The target is phosphoribosylaminoimidazole-succinocarboxamide synthetase from Erysipelotrichaceae.

Target sequence: MEEKAAHLLYFLIKDHPFVDGCKRIGMTIFLEFLNKNHHLFVNGKQIISNNTLVAITLMIAQSMPEEKETMVNLVMHFLST

Starting nanobody, numbered sequentially rather than by an antibody scheme: QWQLVESGGGLVQAGGSLRLSCTASGFTVSDNDMGWYRQTAGNEREWVAFIDSTGFTPYADSVKGRFTISRDNAKNTVYLQMNSLKPEDTAVYYCATFSDDYDDPYAYWGQGTPVTVSS

The two are predicted to dock like this:
Amino acid sequence: MEEKAAHLLYFLIKDHPFVDGCKRIGMTIFLEFLNKNHHLFVNGKQIISNNTLVAITLMIAQSMPEEKETMVNLVMHFLST
Amino acid sequence: QWQLVESGGGLVQAGGSLRLSCTASGFTVSDNDMGWYRQTAGNEREWVAFIDSTGFTPYADSVKGRFTISRDNAKNTVYLQMNSLKPEDTAVYYCATFSDDYDDPYAYWGQGTPVTVSS
């Protein structure tokens, strides 16, 4: 679950075919994926804060292409805690 | 108004060390995600290091084991300790924090502090 969500976010931010507005769209699709799989909220609290989601999204956008595994692991980390 | 001021950059020999500082005003570094980025001429900014409120500190692959991010909450300051520096580390280094605005995601940047690593 977390691994699939992490790869989805990476793809939407890094490998997407769109140019502008892609970060917001990517975050929206990512959150809807978590919601549809009943993983967006844990004990009434969103599993990843908006601030952290923005931070990760910008880290992915400004990472080196060779760092894909590192980015995926970062997303999985924040989804596990 | 949120502001970030980087300092500590300069000229250093390959193999040497340098510590960068980023002092925040208008917000508390311990309550916010913080990052270090770098930029070479003609390229986009590249992510280097991150620290969150829990003390989790991931690094870019190219700097792992050489760079350490840390913070001093009393000084409201984030540090980047850079060891075993290489000419490839030459860049302008920027400190950043991040919006919590889902609808308009962006980073707050400092002015940058230049680092030159000579061979």
């Amino acid at each position: 679950m977390e691994e699939k969500a992490a790869h989805l976010l990476y793809f939407l931010i890094k490998d997407h075919p769109f140019v502008d507005g892609c970060k917001r769209i990517g975050m929206t699709i990512f959150l809807e994926f978590l919601n549809k799989n009943h993983h967006l909220f844990v004990n009434g609290k969103q599993i990843i804060s908006n601030n952290t989601l923005v931070a990760i999204t910008l880290m992915i956008a400004q990472s080196m292409p060779e760092e894909k595994e590192t980015m995926v692991n970062l997303v999985m980390h924040f989804l596990s805690t | 108004q949120w502001q970030l001021v980087e300092s500590g950059g300069g000229l250093v020999q390959a193999g040497g060390s340098l510590r960068l500082s980023c002092t925040a005003s208008g917000f508390t570094v311990s309550d916010n995600d913080m990052g270090w980025y770098r930029q070479t001429a003609g390229n986009e900014r590249e992510w280097v290091a991150f620290i969150d409120s829990t003390g989790f500190t991931p690094y870019a692959d190219s700097v792992k084991g050489r760079f350490t991010i840390s913070r001093d909450n009393a000084k409201n300051t984030v540090y980047l300790q850079m060891n075993s520096l290489k000419p490839e580390d030459t860049a302008v280094y920027y400190c950043a924090t991040f919006s919590d605005d889902y609808d308009d995601p962006y980073a707050y940047w400092g002015q940058g502090t230049p680092v030159t690593v000579s061979s």

All structures and binding changes described here are computed predictions, not measurements.

## Step 1: F56Y

The F56Y variant shows essentially unchanged predicted binding. In the binder's CDR2, F56 lies against target L74, H77 and F78. Tyrosine keeps H77 and F78 but loses L74, while binder D52 moves against F78. The shared aromatic ring probably does most of the work, and the starting design remains the running best.

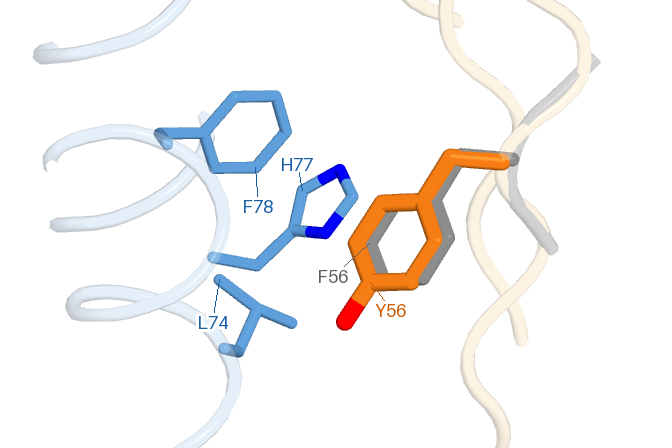
F56Y beside target L74, H77 and F78, with the old side chain in gray, the new one in orange and target residues in blue. These views use one predicted model apiece and draw its polar contacts as dashes; some don't hold up in repeat predictions, and the text doesn't count them.

## Step 2: F98Y

Carrying F98Y, the binder is predicted to improve on the running best. Either residue at this CDR3 position packs against target A55 and L58 and forms a backbone hydrogen bond to N51. Binder Y102 gains contact with target N50, but the added hydroxyl has no evident partner, so the contacts do not clearly explain the gain. F98Y is carried forward.

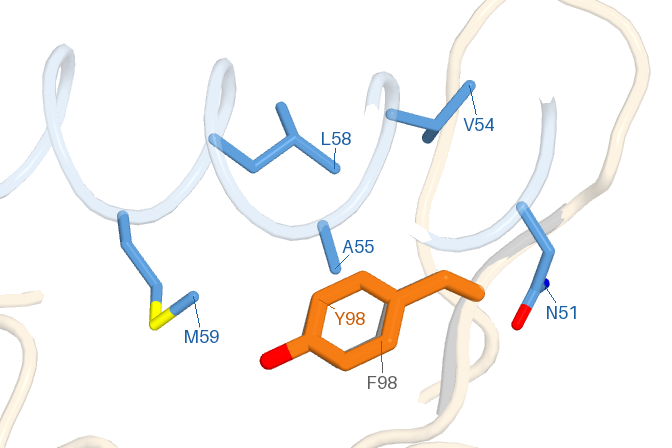
F98Y with target N51, V54, A55, L58 and M59.

## Step 3: F56Y/Y106S

Following F56Y/Y106S, the binder is expected to bind about as strongly as before. Y56 again gives up target L74. In CDR3, Y106 only grazes target V54 and L58, so serine has little packing to lose. Binder Y102 exchanges its N50 contact for hydrogen bonds to target T28, and binder W47 reaches target T70. Neither mutation is kept.

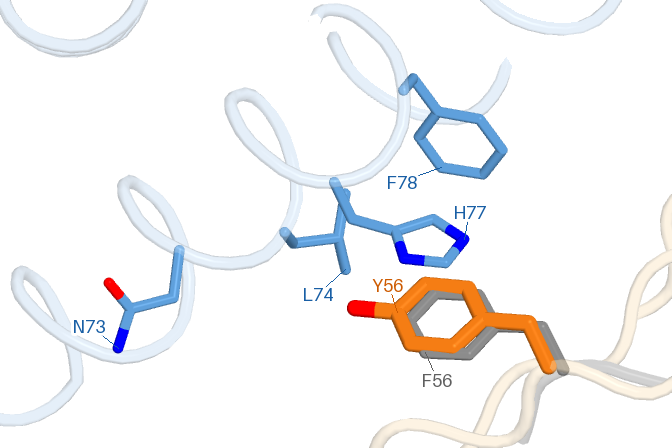
The F56Y mutation of this pair, with target N73, L74, H77 and F78.

## Step 4: T28P

The T28P variant shows no clear change in modelled binding. Binder position 28 is in CDR1, where neither threonine nor proline makes lasting contact with the target. The backbone restriction that proline imposes appears to be tolerated without benefit, and threonine stays.

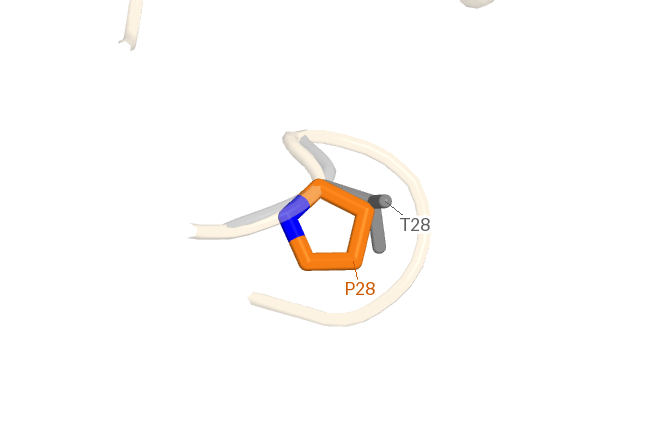
T28P in the binder, with no target residue near enough to be drawn.

## Step 5: F56K

With F56K, predicted binding is impaired relative to the running best. Lysine retains target F78 but loses L74 and H77, suggesting that a flexible, charged chain covers this largely nonpolar patch less well than a ring.

The binder's framework contacts also rearrange. W47 loses its backbone hydrogen bond with target Q62, and D61 loses its bond to target E67 as their like charges separate. W47 instead engages target E67 and T70, and binder E44 meets target M64. The mutation is dropped.

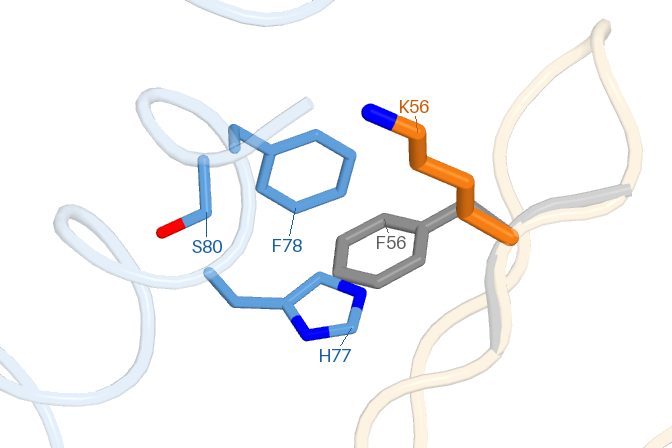
F56K near target H77, F78 and S80, with the old binder superimposed on the new pose.

## Step 6: D52V

After D52V, the binder is predicted to bind more weakly. This CDR2 aspartate makes only marginal contact with target F78, whereas valine packs against it, so the contacts do not account for the loss. Aspartate may support the local loop shape in a way that branched, nonpolar valine cannot. D52 is retained.

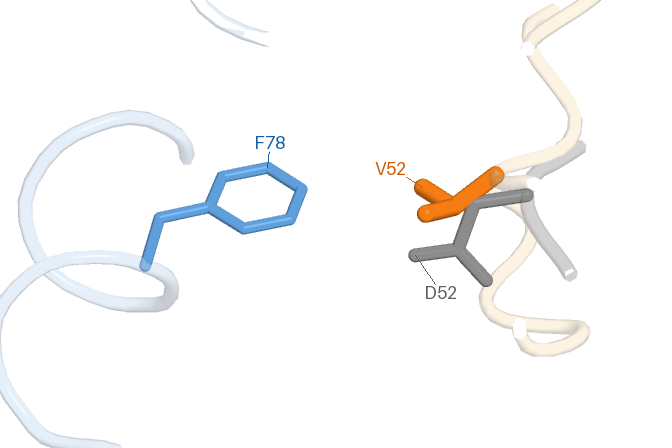
D52V next to target F78.

## Step 7: Y106S

The Y106S variant shows about the same computed binding as the running best. Both side chains merely brush target V54 and L58. As in step 3, binder Y102 leaves target N50 and hydrogen-bonds to target T28, here also packing against it. The Y106 ring seems to contribute little in this arrangement of CDR3, and the mutation is not adopted.

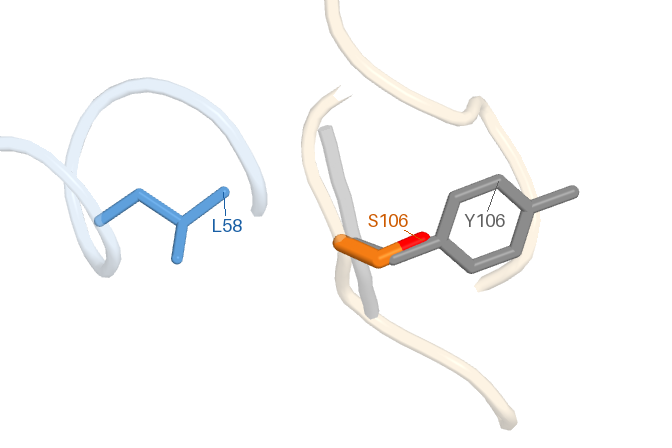
Y106S near target L58.

## Step 8: Y59H

Carrying Y59H, the binder is effectively unchanged in predicted binding. This CDR2 position sits at the edge of the interface, where tyrosine and histidine alike only skim target T70. That peripheral location probably makes the smaller, more polar ring inconsequential. Y59 stays.

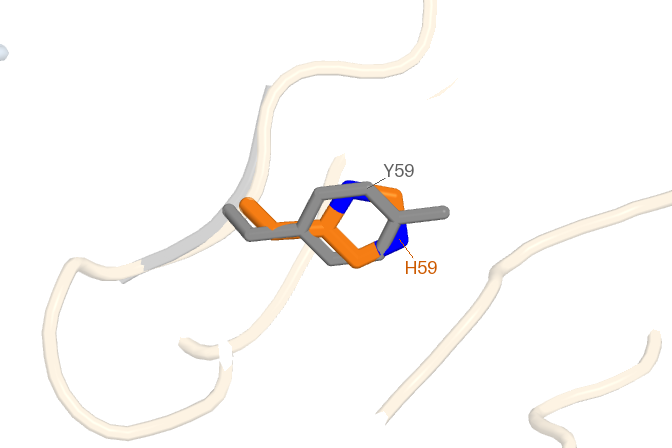
Y59H, with no target residue within drawing distance.

## Step 9: S99G

Following S99G, the binder is modelled to bind about as strongly as before. This CDR3 residue hydrogen-bonds to target N51 through its backbone, and glycine preserves the bond. The serine side chain therefore appears dispensable, but removing it brings no advantage and the running best stands.

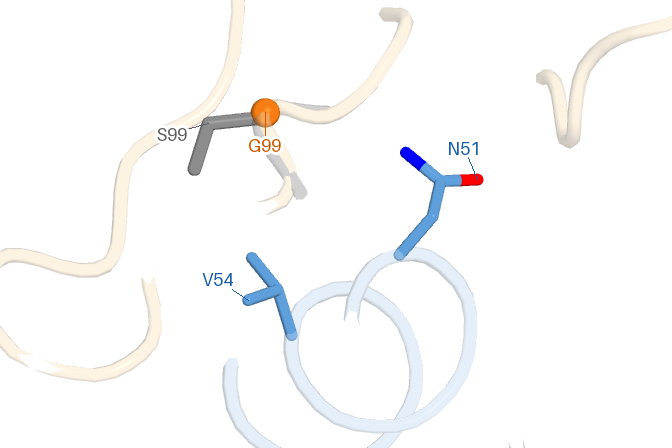
S99G with target N51 and V54.

## Step 10: F50N

The F50N variant shows far poorer predicted binding. In the running best, F50 of CDR2 rests on a hydrophobic surface formed by target A55, M59 and F78. With asparagine, the binder cannot be placed reliably on the target, so its contacts are unknown. A small polar amide is probably unable to replace the ring at the center of the interface. F50 is kept.

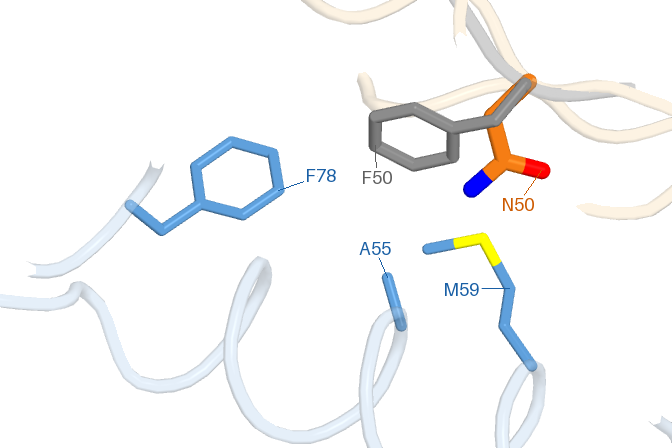
F50N overlaid on the earlier design's pose, with target A55, M59 and F78.

## Step 11: F56Y

With F56Y added alone to the F98Y background, predicted binding is level with the running best. As in step 1, tyrosine holds target H77 and F78 and releases L74. Together with the lysine result, this suggests that the patch prefers an aromatic ring and is indifferent to the hydroxyl. F56 remains.

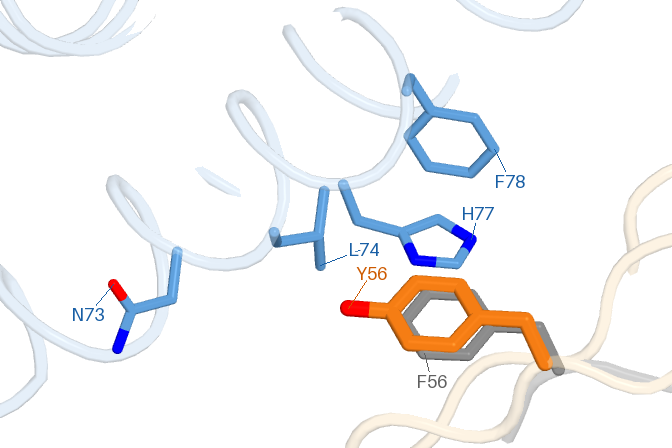
F56Y among target N73, L74, H77 and F78.

## Step 12: Y102L

After Y102L, the binder is expected to hold the target about as well as before. In CDR3, Y102 contacts target M27, L31 and N50. Leucine keeps M27 and N50 and trades L31 for L53. One hydrophobic contact apparently substitutes for another, with no requirement for a ring. The mutation is not carried forward.

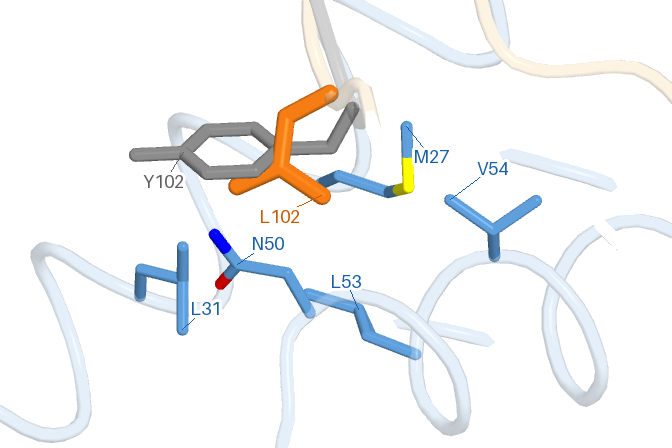
Y102L with target M27, L31, N50, L53 and V54.

## Step 13: D101F

The D101F variant shows better predicted binding. The CDR3 aspartate scarcely reaches target V54, whereas phenylalanine packs against target R24, M27 and N50. A neutral ring suits methionine and can lie along an arginine side chain, which plausibly explains the gain.

The rest of the loop adjusts as well. Binder Y106 takes over target M27 and V54 from P105 and adds K23, while binder D100 loses contact with target N51. D101F joins F98Y in the running best.

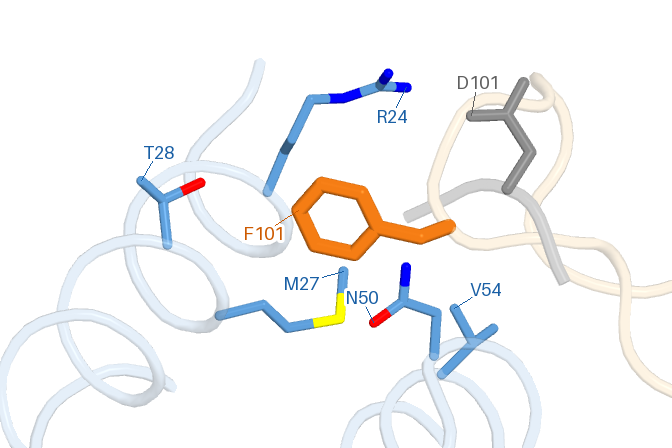
D101F with target R24, M27, T28, N50 and V54.

## Step 14: P58V/Y106H

Carrying P58V/Y106H, the binder falls below the running best in predicted binding. In CDR2, P58 sits against target L74, but valine makes only glancing contact with L74 and T70. Y106 by now packs against target K23, M27 and V54 and hydrogen-bonds to R24, while histidine only grazes V54 and L58. Binder P105 returns to M27 and V54, and binder D52 replaces F56 against target F78.

Both mutated sites lose packing, so either could be responsible. Neither mutation is kept.

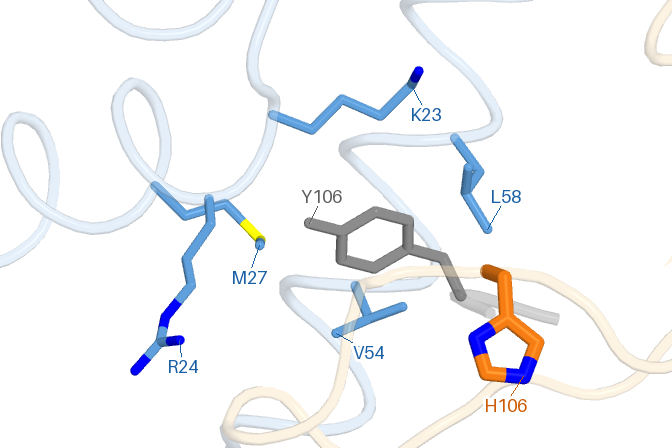
The Y106H mutation of this pair, with target K23, R24, M27, V54 and L58.

## Step 15: S99K/P105A

Following S99K/P105A, the binder is predicted to bind more strongly. Neither CDR3 residue adds a firm contact. K99 loses the backbone hydrogen bond to target N51 and only brushes N51 and V54, and position 105 has no persistent contact before or after.

The gains lie nearby: binder F101 extends onto target L31 and V54, and the backbone of binder Y102 hydrogen-bonds to target R24, although Y106 loses target M27. The pair may let the loop settle more favorably, but their contributions cannot be separated. Both are carried forward.

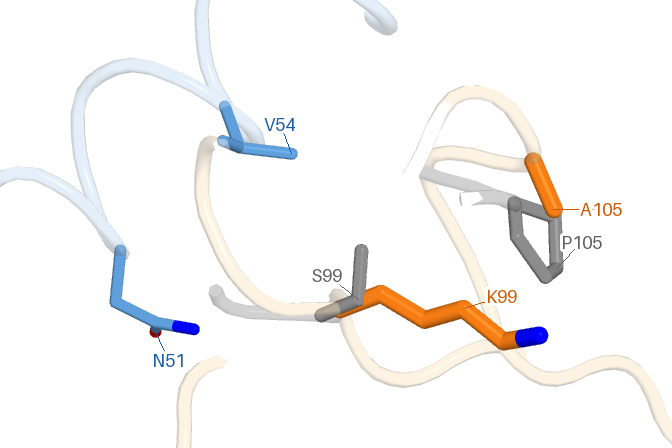
S99K/P105A with target N51 and V54.

## Step 16: Y98F/Y106G

The Y98F/Y106G variant shows poorer modelled binding. F98 keeps target A55 and L58 and adds V54, but lacks the backbone hydrogen bond to N51. Glycine removes the packing of Y106 against target K23 and V54, and the salt bridge between binder D104 and target R24 disappears. Reversing step 2 and stripping a side chain that now engages the target could each be costly. The pair is discarded.

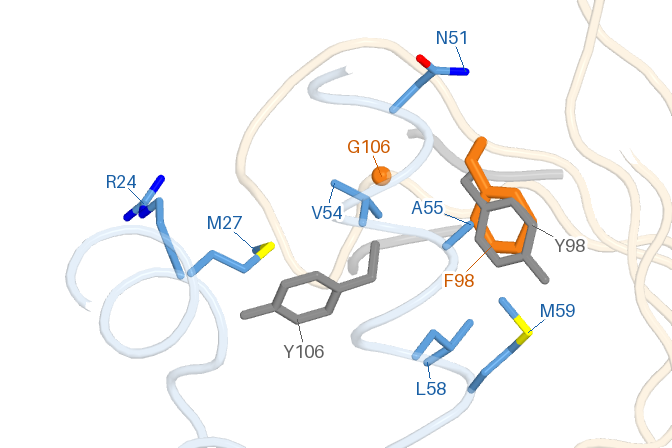
Y98F/Y106G with target residues including R24, N51, V54, A55 and L58.

## Step 17: F50I/Y106D

With F50I/Y106D, predicted binding is severely impaired relative to the running best. No dependable pose emerges, so any explanation rests on the old contacts. Isoleucine is hydrophobic but may not span target A55, M59 and F78 as F50 does, and aspartate would put a charge where Y106 lies against target K23 and V54. The resemblance to F50N points to position 50, although neither mutation is isolated. Both are dropped.

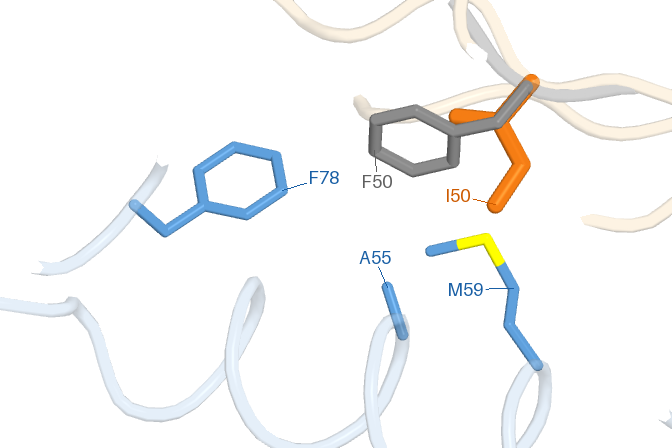
F50I from this variant overlaid on the earlier design's pose, with target A55, M59 and F78.

## Step 18: Y98V

After Y98V, the binder is expected to bind more weakly. Valine contacts target V54 and A55 but loses L58 and the backbone hydrogen bond to N51. Binder Y102 also loses its bond to target R24. New packing of binder D33 against target A55, and of W47 against target Q62, apparently does not compensate. The short, branched side chain probably lacks the reach of a ring and may shift the loop backbone. Y98 is retained.

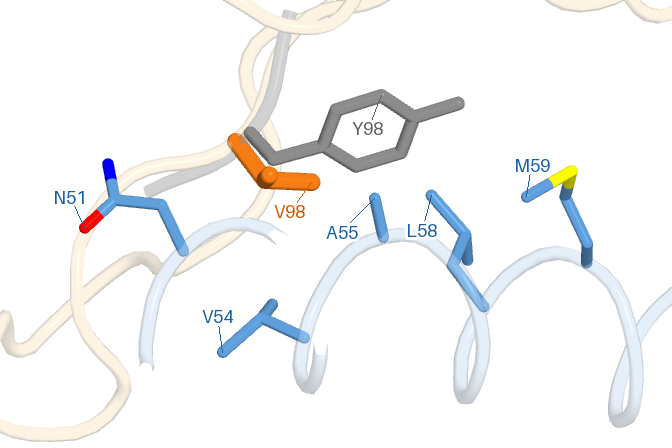
Y98V with target N51, V54, A55, L58 and M59.

## The resulting design

The best design overall is F98Y/S99K/D101F/P105A, whose predicted binding is far better than that of the starting nanobody.

Final sequence: QWQLVESGGGLVQAGGSLRLSCTASGFTVSDNDMGWYRQTAGNEREWVAFIDSTGFTPYADSVKGRFTISRDNAKNTVYLQMNSLKPEDTAVYYCATYKDFYDDAYAYWGQGTPVTVSS

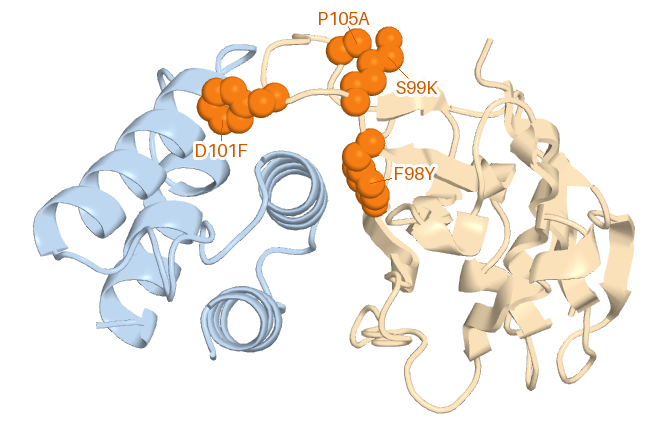
The whole final complex, with the target in pale blue, the binder in pale orange and the side chains that differ from the start as orange spheres.

## What the target wants from a binder

The predictions favor aromatic side chains on the target's hydrophobic helical surface. In CDR2, they favor phenylalanine at 50, over target A55, M59 and F78, and phenylalanine or tyrosine at 56, against H77 and F78. In CDR3, they favor tyrosine at 98, on target A55 and L58, and phenylalanine at 101, among R24, M27, L31, N50 and V54, supported by the K99/A105 pair. Binder Y106 is replaceable early on but appears worth keeping once F101 is present, although that evidence comes only from paired mutations.

Around these rings, the binder's Y102 backbone and D104 carboxylate engage target R24, and D33 hydrogen-bonds to target T52. Framework residues Y37, E46, W47, D61 and W109 cover the target from L58 to M71. D33, D104 and these framework positions are never varied, so their preferences are unknown.

The predictions weigh most heavily against variants that replace binder F50. They also disfavor lysine at 56, valine at 52 or 98, and the P58V/Y106H and Y98F/Y106G pairs, while the peripheral mutations at 28 and 59 offer no predicted gain.